# Side-chain substitutions in an antibody against CutA

The target was CutA, a bacterial divalent-cation tolerance protein, and the binder was an antibody Fv.

Target sequence: MSAEPQAVVVLSTAPSPEVAAQVARELVDAELAACVNVVPGVRSIYRWQGKVHDEGELLLVIKTTPALQERLLEKLAQVHPYDVPEGLALPTQGGSPAYLRWIHEVTA

Starting Fv: VH: QVQLQQPGAELVKPGASVKLSCKASGYTFDEFFTHWVKQRPGRGLEWIGRIYPLVDEVKYNEKFKSKATLTVDKPSSTAYMQLSSLTSEDSAVYYCARGFEFMGKRDAYWGQGTTLTVSS VL: QAVVTQESALTTSPGETVTLTCRSSTGAVKLINYVNWVQEKPDHLFTGLIGGTNKRLPGVPARFSGSLIGDKAALTITGAQTEDEAIYFCALKDGGHRVFGGGTKLTVL

The predicted pose of the binder on its target:
Amino acid sequence: MSAEPQAVVVLSTAPSPEVAAQVARELVDAELAACVNVVPGVRSIYRWQGKVHDEGELLLVIKTTPALQERLLEKLAQVHPYDVPEGLALPTQGGSPAYLRWIHEVTA
Amino acid sequence: QVQLQQPGAELVKPGASVKLSCKASGYTFDEFFTHWVKQRPGRGLEWIGRIYPLVDEVKYNEKFKSKATLTVDKPSSTAYMQLSSLTSEDSAVYYCARGFEFMGKRDAYWGQGTTLTVSS
Amino acid sequence: QAVVTQESALTTSPGETVTLTCRSSTGAVKLINYVNWVQEKPDHLFTGLIGGTNKRLPGVPARFSGSLIGDKAALTITGAQTEDEAIYFCALKDGGHRVFGGGTKLTVL
């Protein structure tokens, strides 16, 4: 165990501001995420079924702990509208100690 | 163009098992969920579960977890549902369906259903 | 496990506005339940109408609309037509599952 608590950032997307806010609220209320930033103005350009698509979305930046990340990803799949929602967990190399402690304190 | 082909009927005896098939065509089978739905007259529709062949992931309605087993044969683009320990309560029409929401795209295609009769 | 309840039957006339509802035993139906509405016509002909609670699927006539009204999801047919006589099912996403209602038989006389 490191001397500092660690965080995980999970990236996801949502199709509308209303869905983004609802998903974020579900994760925070379940105490699986300390914070979810909802970032508008995302264009998702991707290939699917032989075609390139260009869709407007919102980015969710989800702050959680290594211990909770699998439970968070499960909850995300439960509350997210997509059949296969984006859920990419990125371990952090560090962070401000007070912020990292806060993340752990507010996630049971 | 998208088609889900199911046998029209199956007649089986109580206590037996049956394996219902759903042959997909007109799309990339592995990349979509295949759902299974039960319909009894006057009882509406019941979602049984779904399978995602790309990652071999299955999810079940808890009510059907001990009754149904979902599998696929990827080379033939065919989904299967095995129903075990059949009783008269299992007599129903069973549908497979391709339903998918992916980054704002929404689709739904249904098979014509298999009428299962469990008769002594 | 959630139980989804719909009116068993409704009767309307051509040109009338009719609203079908969809209620959940676990609480108010919310946007996060991503309600789908599906039409069943004779010989097991299923056609998707509404996805994502209020988004009309491609090719669906404009007279069909989906919404949330109070604690329920609703399918409204504005100016019902005789070909709208069918059974209508709602489905809710709940915990990664889809839960269907019992269906509403709509009669257009």

Antibody residues are labelled HC (heavy chain) or LC (light chain) and numbered sequentially along each chain. Residues without a chain label belong to CutA.

At the starting site, the HC loops met the aromatic strand residues Y46 and W48, nearby H53 and E55, and a loop carrying Y82, D83 and V84. The LC touched the helix from E18 to E26 and the stretch from V79 to P81. All structures and binding outcomes here were computed, and none was measured experimentally.

## Design 1: HC K105H

HC K105, in CDR-H3, lay against W48, hydrogen-bonded to H53 and formed a salt bridge with E55. When it became histidine, predicted affinity fell. The complex could not be modelled reliably, but a shorter, mostly neutral side chain may have given up the salt bridge without compensation. The starting Fv was retained.

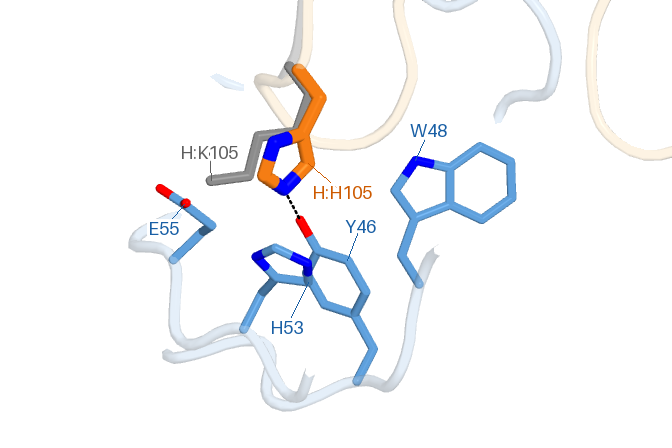
HC K105H near Y46, W48, H53 and E55, with the old side chain gray, the new one orange and target residues blue. Dashes in these pictures mark polar contacts in a single prediction; the text follows the consensus of the predictions, so the two can differ.

## Design 2: HC K105I and LC K93Y

Two lysines were replaced: HC K105, beside W48, H53 and E55, and LC K93, which hydrogen-bonded from CDR-L3 to the H80 backbone. The pair was predicted to impair binding and was dropped. The binding geometry was uncertain, and neither substitution could be blamed individually.

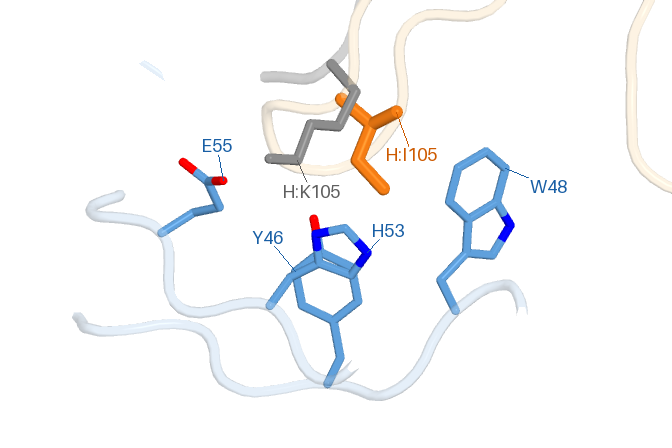
HC K105I with target Y46, W48, H53 and E55.

## Design 3: HC M103R

HC M103, in CDR-H3, rested on Y46 and Y82. With arginine there, the modelled interaction got stronger. HC R103 kept both tyrosine contacts and added salt bridges to E57 and E86, although LC Y34 lost its hydrogen bond to the V79 backbone. Arginine probably suited this spot because its long chain could lie along the rings while its charged tip reached the acids. This became the best design so far.

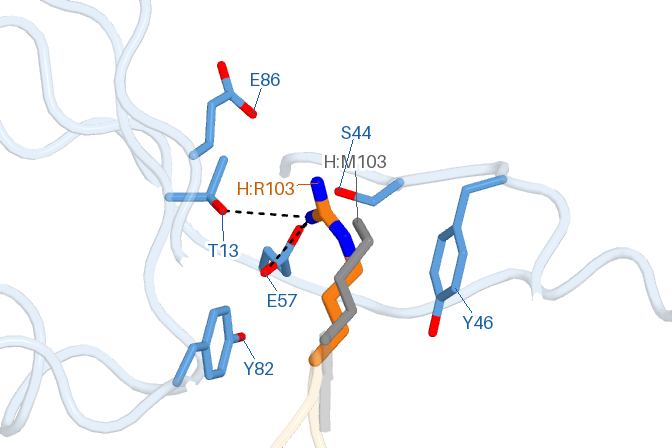
HC M103R among target Y46, E57, Y82 and E86.

## Design 4: HC K105H

Histidine was tried again, now alongside HC R103, replacing a lysine that still touched W48 and H53 and paired with E55. Predicted affinity rose, and the substitution was carried forward. HC H105 gave up the salt bridge but kept the W48 and H53 contacts, and it both packed against and hydrogen-bonded to Y46. The HC G104 backbone also bonded to E55.

The same substitution thus had opposite effects in designs 1 and 4. HC R103 may have anchored the loop well enough to make the lysine's salt bridge dispensable.

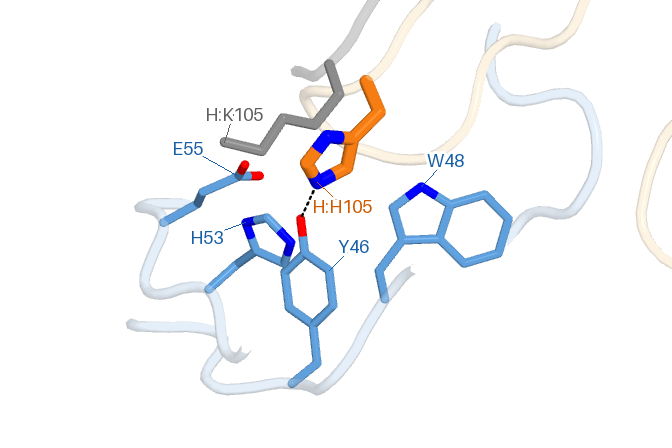
HC K105H beside target Y46, W48, H53 and E55.

## Design 5: HC H105M

Methionine replaced the histidine that contacted Y46, W48 and H53. The modelled interaction became much weaker, so histidine stayed. HC M105 still touched W48 and H53, but its Y46 contacts and the HC G104 bond to E55 were gone. A flexible, nonpolar chain apparently could not stand in for a compact polar ring.

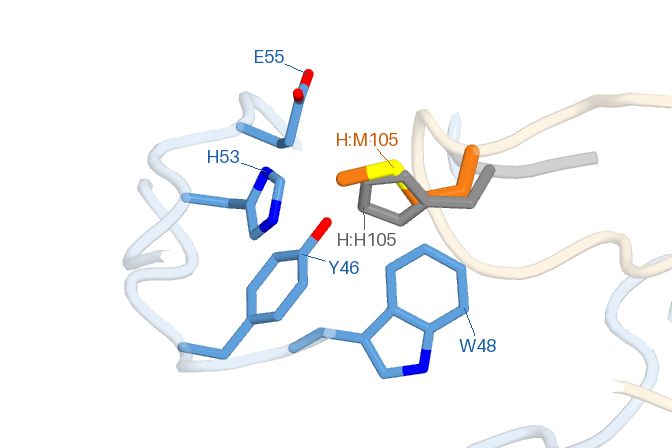
HC H105M with target Y46, W48, H53 and E55.

## Design 6: HC E31V and HC F100S

HC E31, in CDR-H1, hydrogen-bonded to Q49, while HC F100, in CDR-H3, lay against W48, D83 and V84. Replacing both sharply lowered predicted affinity, and neither substitution was kept. No dependable model of the complex emerged. Losing a hydrogen-bonding group, a large ring, or both could have been responsible.

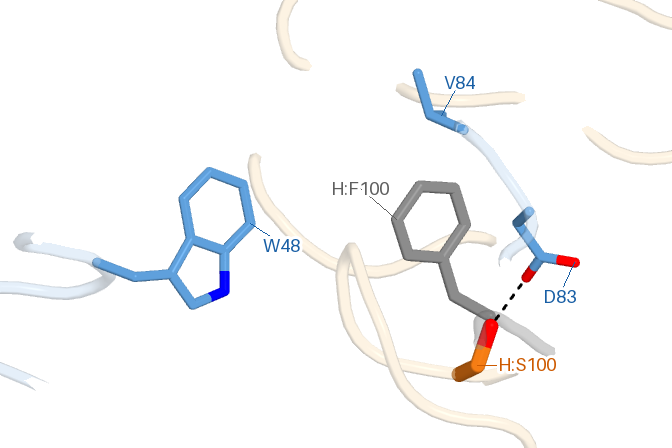
HC F100S near target W48, D83 and V84.

## Design 7: LC K93L and LC G95T

In CDR-L3, LC K93 now hydrogen-bonded to the backbones of H80 and Y82, and LC G95 only grazed Q78. The two substitutions were predicted to impair binding severely and were discarded. The antibody's placement was uncertain. Leucine cannot donate lysine's side-chain hydrogen bonds, and threonine restricts the backbone more than glycine does, so either could have contributed.

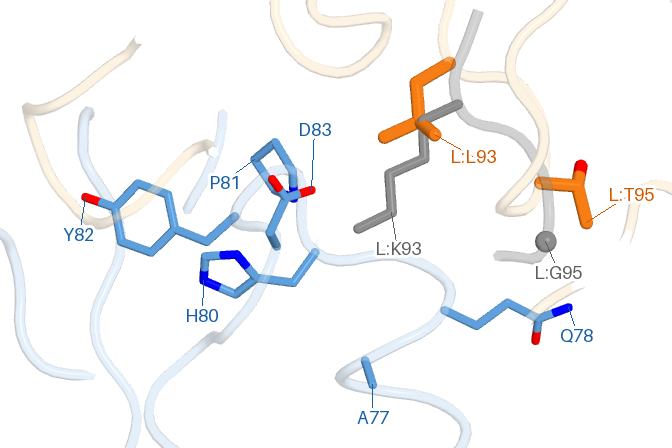
LC K93L and LC G95T near target Q78, H80 and Y82.

## Design 8: HC H105F

Phenylalanine took the place of HC H105 beside Y46, W48 and H53. Predicted affinity fell, though less than with methionine, and the best design so far stood. HC F105 touched only W48. This suggested that aromatic character alone was insufficient, and that histidine's smaller size or polarity mattered.

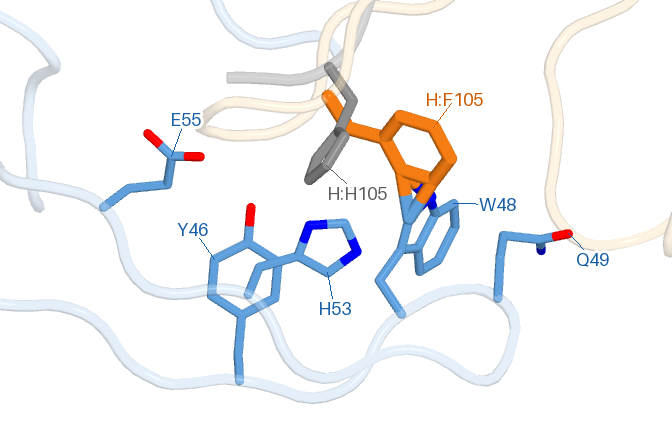
HC H105F with target Y46, W48, H53 and E55.

## Design 9: HC F100P

HC F100, which spanned W48, D83 and V84, was changed to proline. The modelled interaction weakened greatly, and phenylalanine was retained. HC P100 made no lasting target contact, HC F32 lost W48, and HC E101 lost a backbone hydrogen bond to D83. Proline probably both removed a packing surface and distorted the loop.

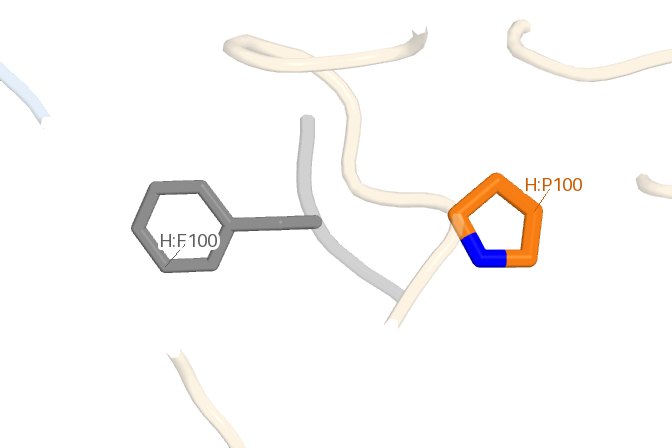
HC F100P, with the old binder laid onto the new pose and no target residue close enough to be drawn.

## Design 10: HC G99H and HC R103S

HC G99 lightly brushed D83, while HC R103 lay on Y46 and Y82 and paired with E57. Together, the substitutions were predicted to impair binding, and both were dropped. HC H99 still only brushed D83. HC S103 touched and hydrogen-bonded to Y46 but reached neither Y82 nor E57. Serine's short, uncharged side chain was a plausible cause, although its effect was not isolated.

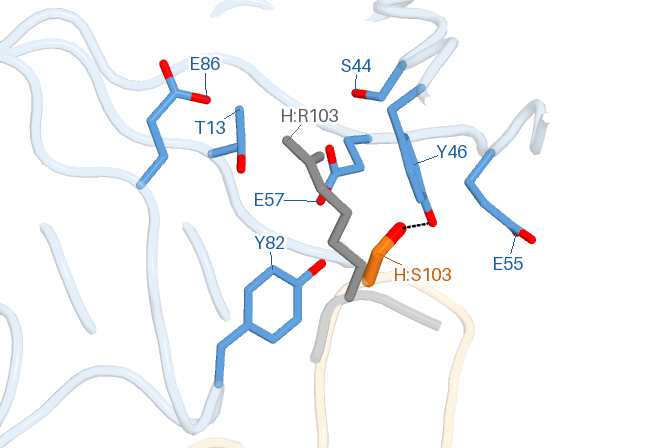
HC R103S among target Y46, E57, Y82 and E86.

## Design 11: HC H105R

Arginine replaced HC H105 at its contact with Y46, W48 and H53. Predicted affinity fell steeply, so histidine again stayed. HC R105 recovered the original lysine's contacts, including the E55 salt bridge, but did not touch Y46. The links from HC G104 to E55, HC E31 to Q49 and LC K30 to E26 also disappeared. The long side chain may have gained its salt bridge at the expense of the wider fit.

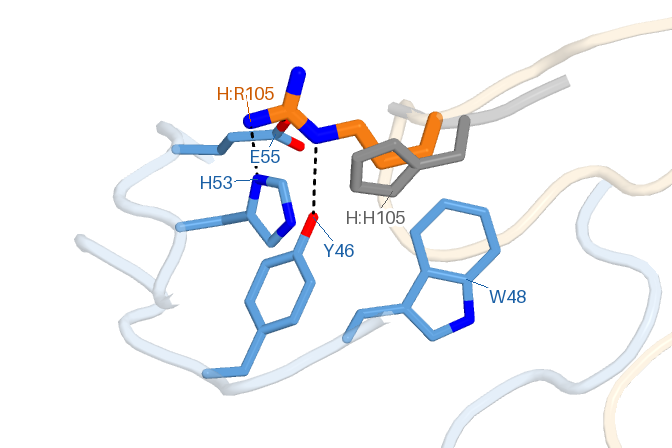
HC H105R beside target Y46, W48, H53 and E55.

## Design 12: HC F32H

HC F32, in CDR-H1, sat against W48 and Q49. With histidine there, the modelled interaction got far weaker, and the substitution was not kept. HC H32 hydrogen-bonded to Q49 but no longer touched W48, while HC E31 lost its own bond to Q49. The position seemed to need hydrophobic packing on tryptophan more than another polar group.

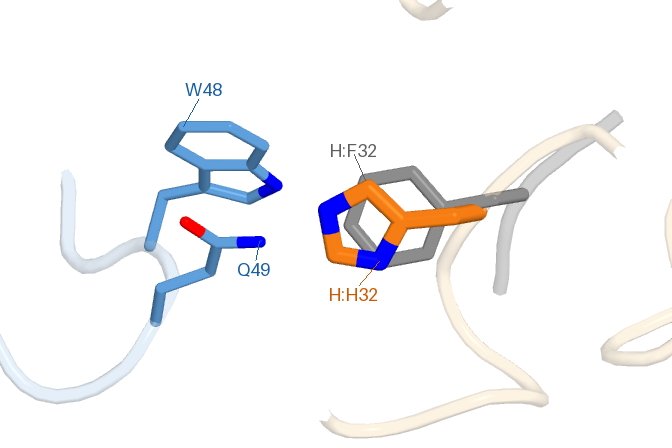
HC F32H with target W48 and Q49.

## Design 13: LC Y34N

LC Y34, in CDR-L1, by now touched only P81. Substituting asparagine was predicted to improve binding, and this became the best design so far. LC N34 kept the P81 contact and added a hydrogen bond to its backbone. Elsewhere, HC E101 gained packing on Y82, while HC G104 lost its bond to E55. A short amide probably matched the P81 carbonyl better than a bulky ring did.

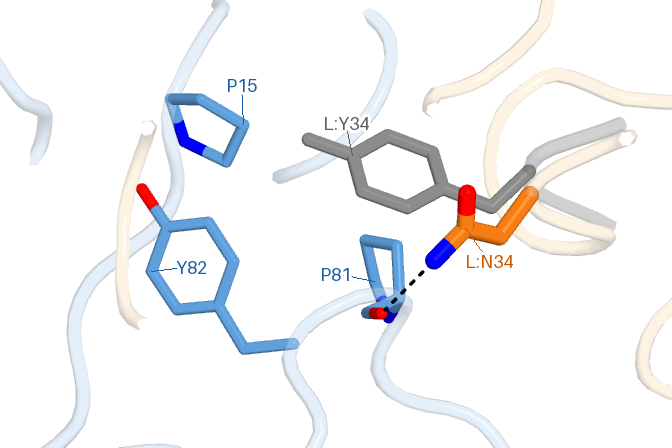
LC Y34N near target P15, P81 and Y82.

## Design 14: HC F33H

HC F33, in CDR-H1, rested on D83. Its replacement by histidine left predicted affinity essentially unchanged, and phenylalanine stayed. HC H33 made the same contact, suggesting that either ring would serve here, unlike at neighbouring HC position 32.

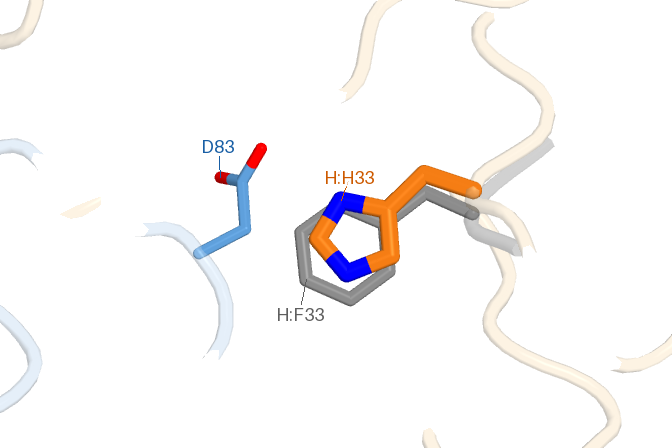
HC F33H beside target D83.

## Design 15: LC K30L

LC K30, in CDR-L1, touched Q22 and formed a salt bridge with E26. With leucine, the modelled interaction was about as strong as before, and lysine was retained. LC L30 kept the Q22 contact without the salt bridge, so that charge pair apparently contributed little.

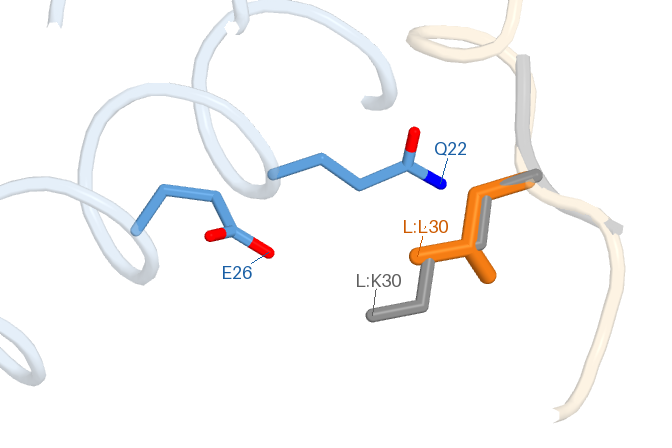
LC K30L with target Q22 and E26.

## Design 16: HC E101R and HC A108N

HC E101 lay on Y82 and hydrogen-bonded to D83 through its backbone, whereas HC A108, also in CDR-H3, had no persistent target contact. Predicted affinity rose with the two substitutions, and both were carried forward.

HC R101 preserved its predecessor's contacts and added packing on P81, while HC N108 remained out of contact. HC T28 gained a hydrogen bond to Q49, HC F102 reached V84, and HC G104 regained E55. Removing a negative charge near D83 may have helped, but the pair's contributions could not be separated. HC H105 lost its Y46 and H53 contacts, so these were evidently not essential in this background.

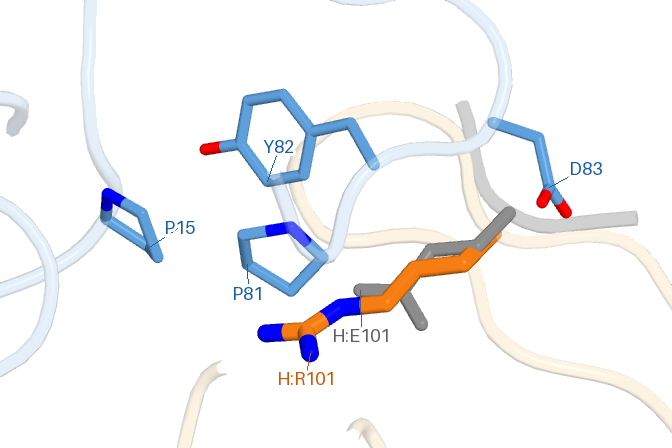
HC E101R near target P81, Y82 and D83.

## Design 17: HC Y52L

HC Y52, in CDR-H2, lay against V84. Leucine was predicted to impair binding, and tyrosine stayed. HC L52 made no stable target contact, probably because it lacked the ring's reach, and HC T28 lost its bond to Q49. HC H105 regained Y46 and H53, but that did not make up the difference.

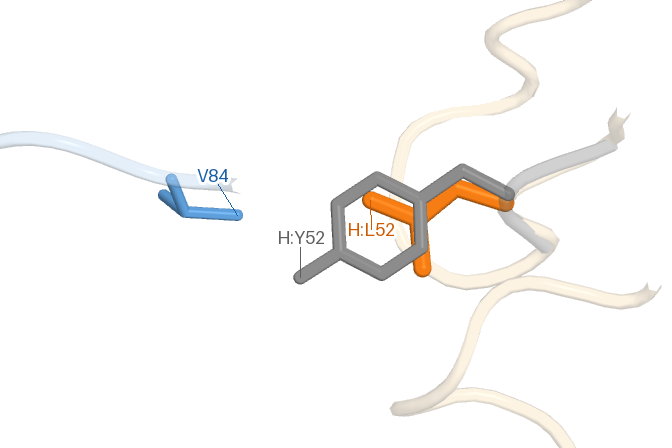
HC Y52L with target V84.

## The resulting antibody

Design 16 was the best overall, carrying HC E101R, HC M103R, HC K105H, HC A108N and LC Y34N. Its interface was modelled with confidence, and its predicted binding was far better than that of the starting Fv.

Final Fv: VH: QVQLQQPGAELVKPGASVKLSCKASGYTFDEFFTHWVKQRPGRGLEWIGRIYPLVDEVKYNEKFKSKATLTVDKPSSTAYMQLSSLTSEDSAVYYCARGFRFRGHRDNYWGQGTTLTVSS VL: QAVVTQESALTTSPGETVTLTCRSSTGAVKLINNVNWVQEKPDHLFTGLIGGTNKRLPGVPARFSGSLIGDKAALTITGAQTEDEAIYFCALKDGGHRVFGGGTKLTVL

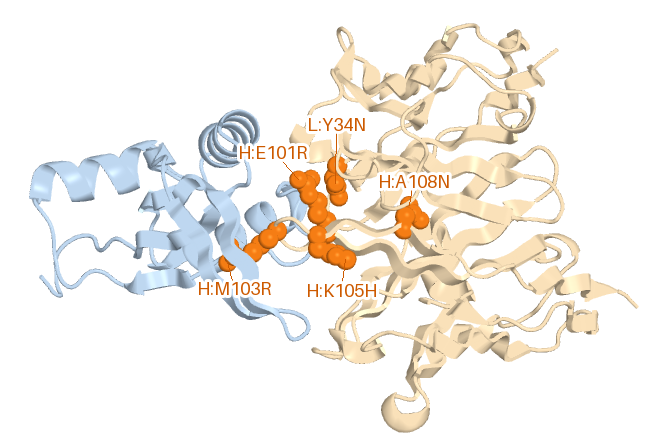
The whole final complex, with the target pale blue, the binder pale orange and side chains that differ from the start as orange spheres.

## What CutA wants from a binder

The predictions favored aromatic packing around W48 and V84, supplied by HC F32, HC F100 and HC Y52. HC F102 also lay on this surface but was never varied. Arginine was favored at HC 103, where it lay on Y46 and Y82 and reached S44, E57 and E86. With that arginine present, histidine was preferred at HC 105 over lysine, methionine, phenylalanine and arginine, although its contacts varied between models.

Along the target's A77 to D83 stretch, the predictions favored hydrogen bonds involving backbone atoms, made by LC N34, LC K93 and the main chain of HC R101. The support for LC K93, HC R101 and HC N108 came only from paired substitutions. HC 33 and LC 30 each tolerated the one alternative tried.

The predictions argued against proline at HC 100, histidine at HC 32, leucine at HC 52, and accepting a new salt bridge or hydrogen bond at the cost of the surrounding fit.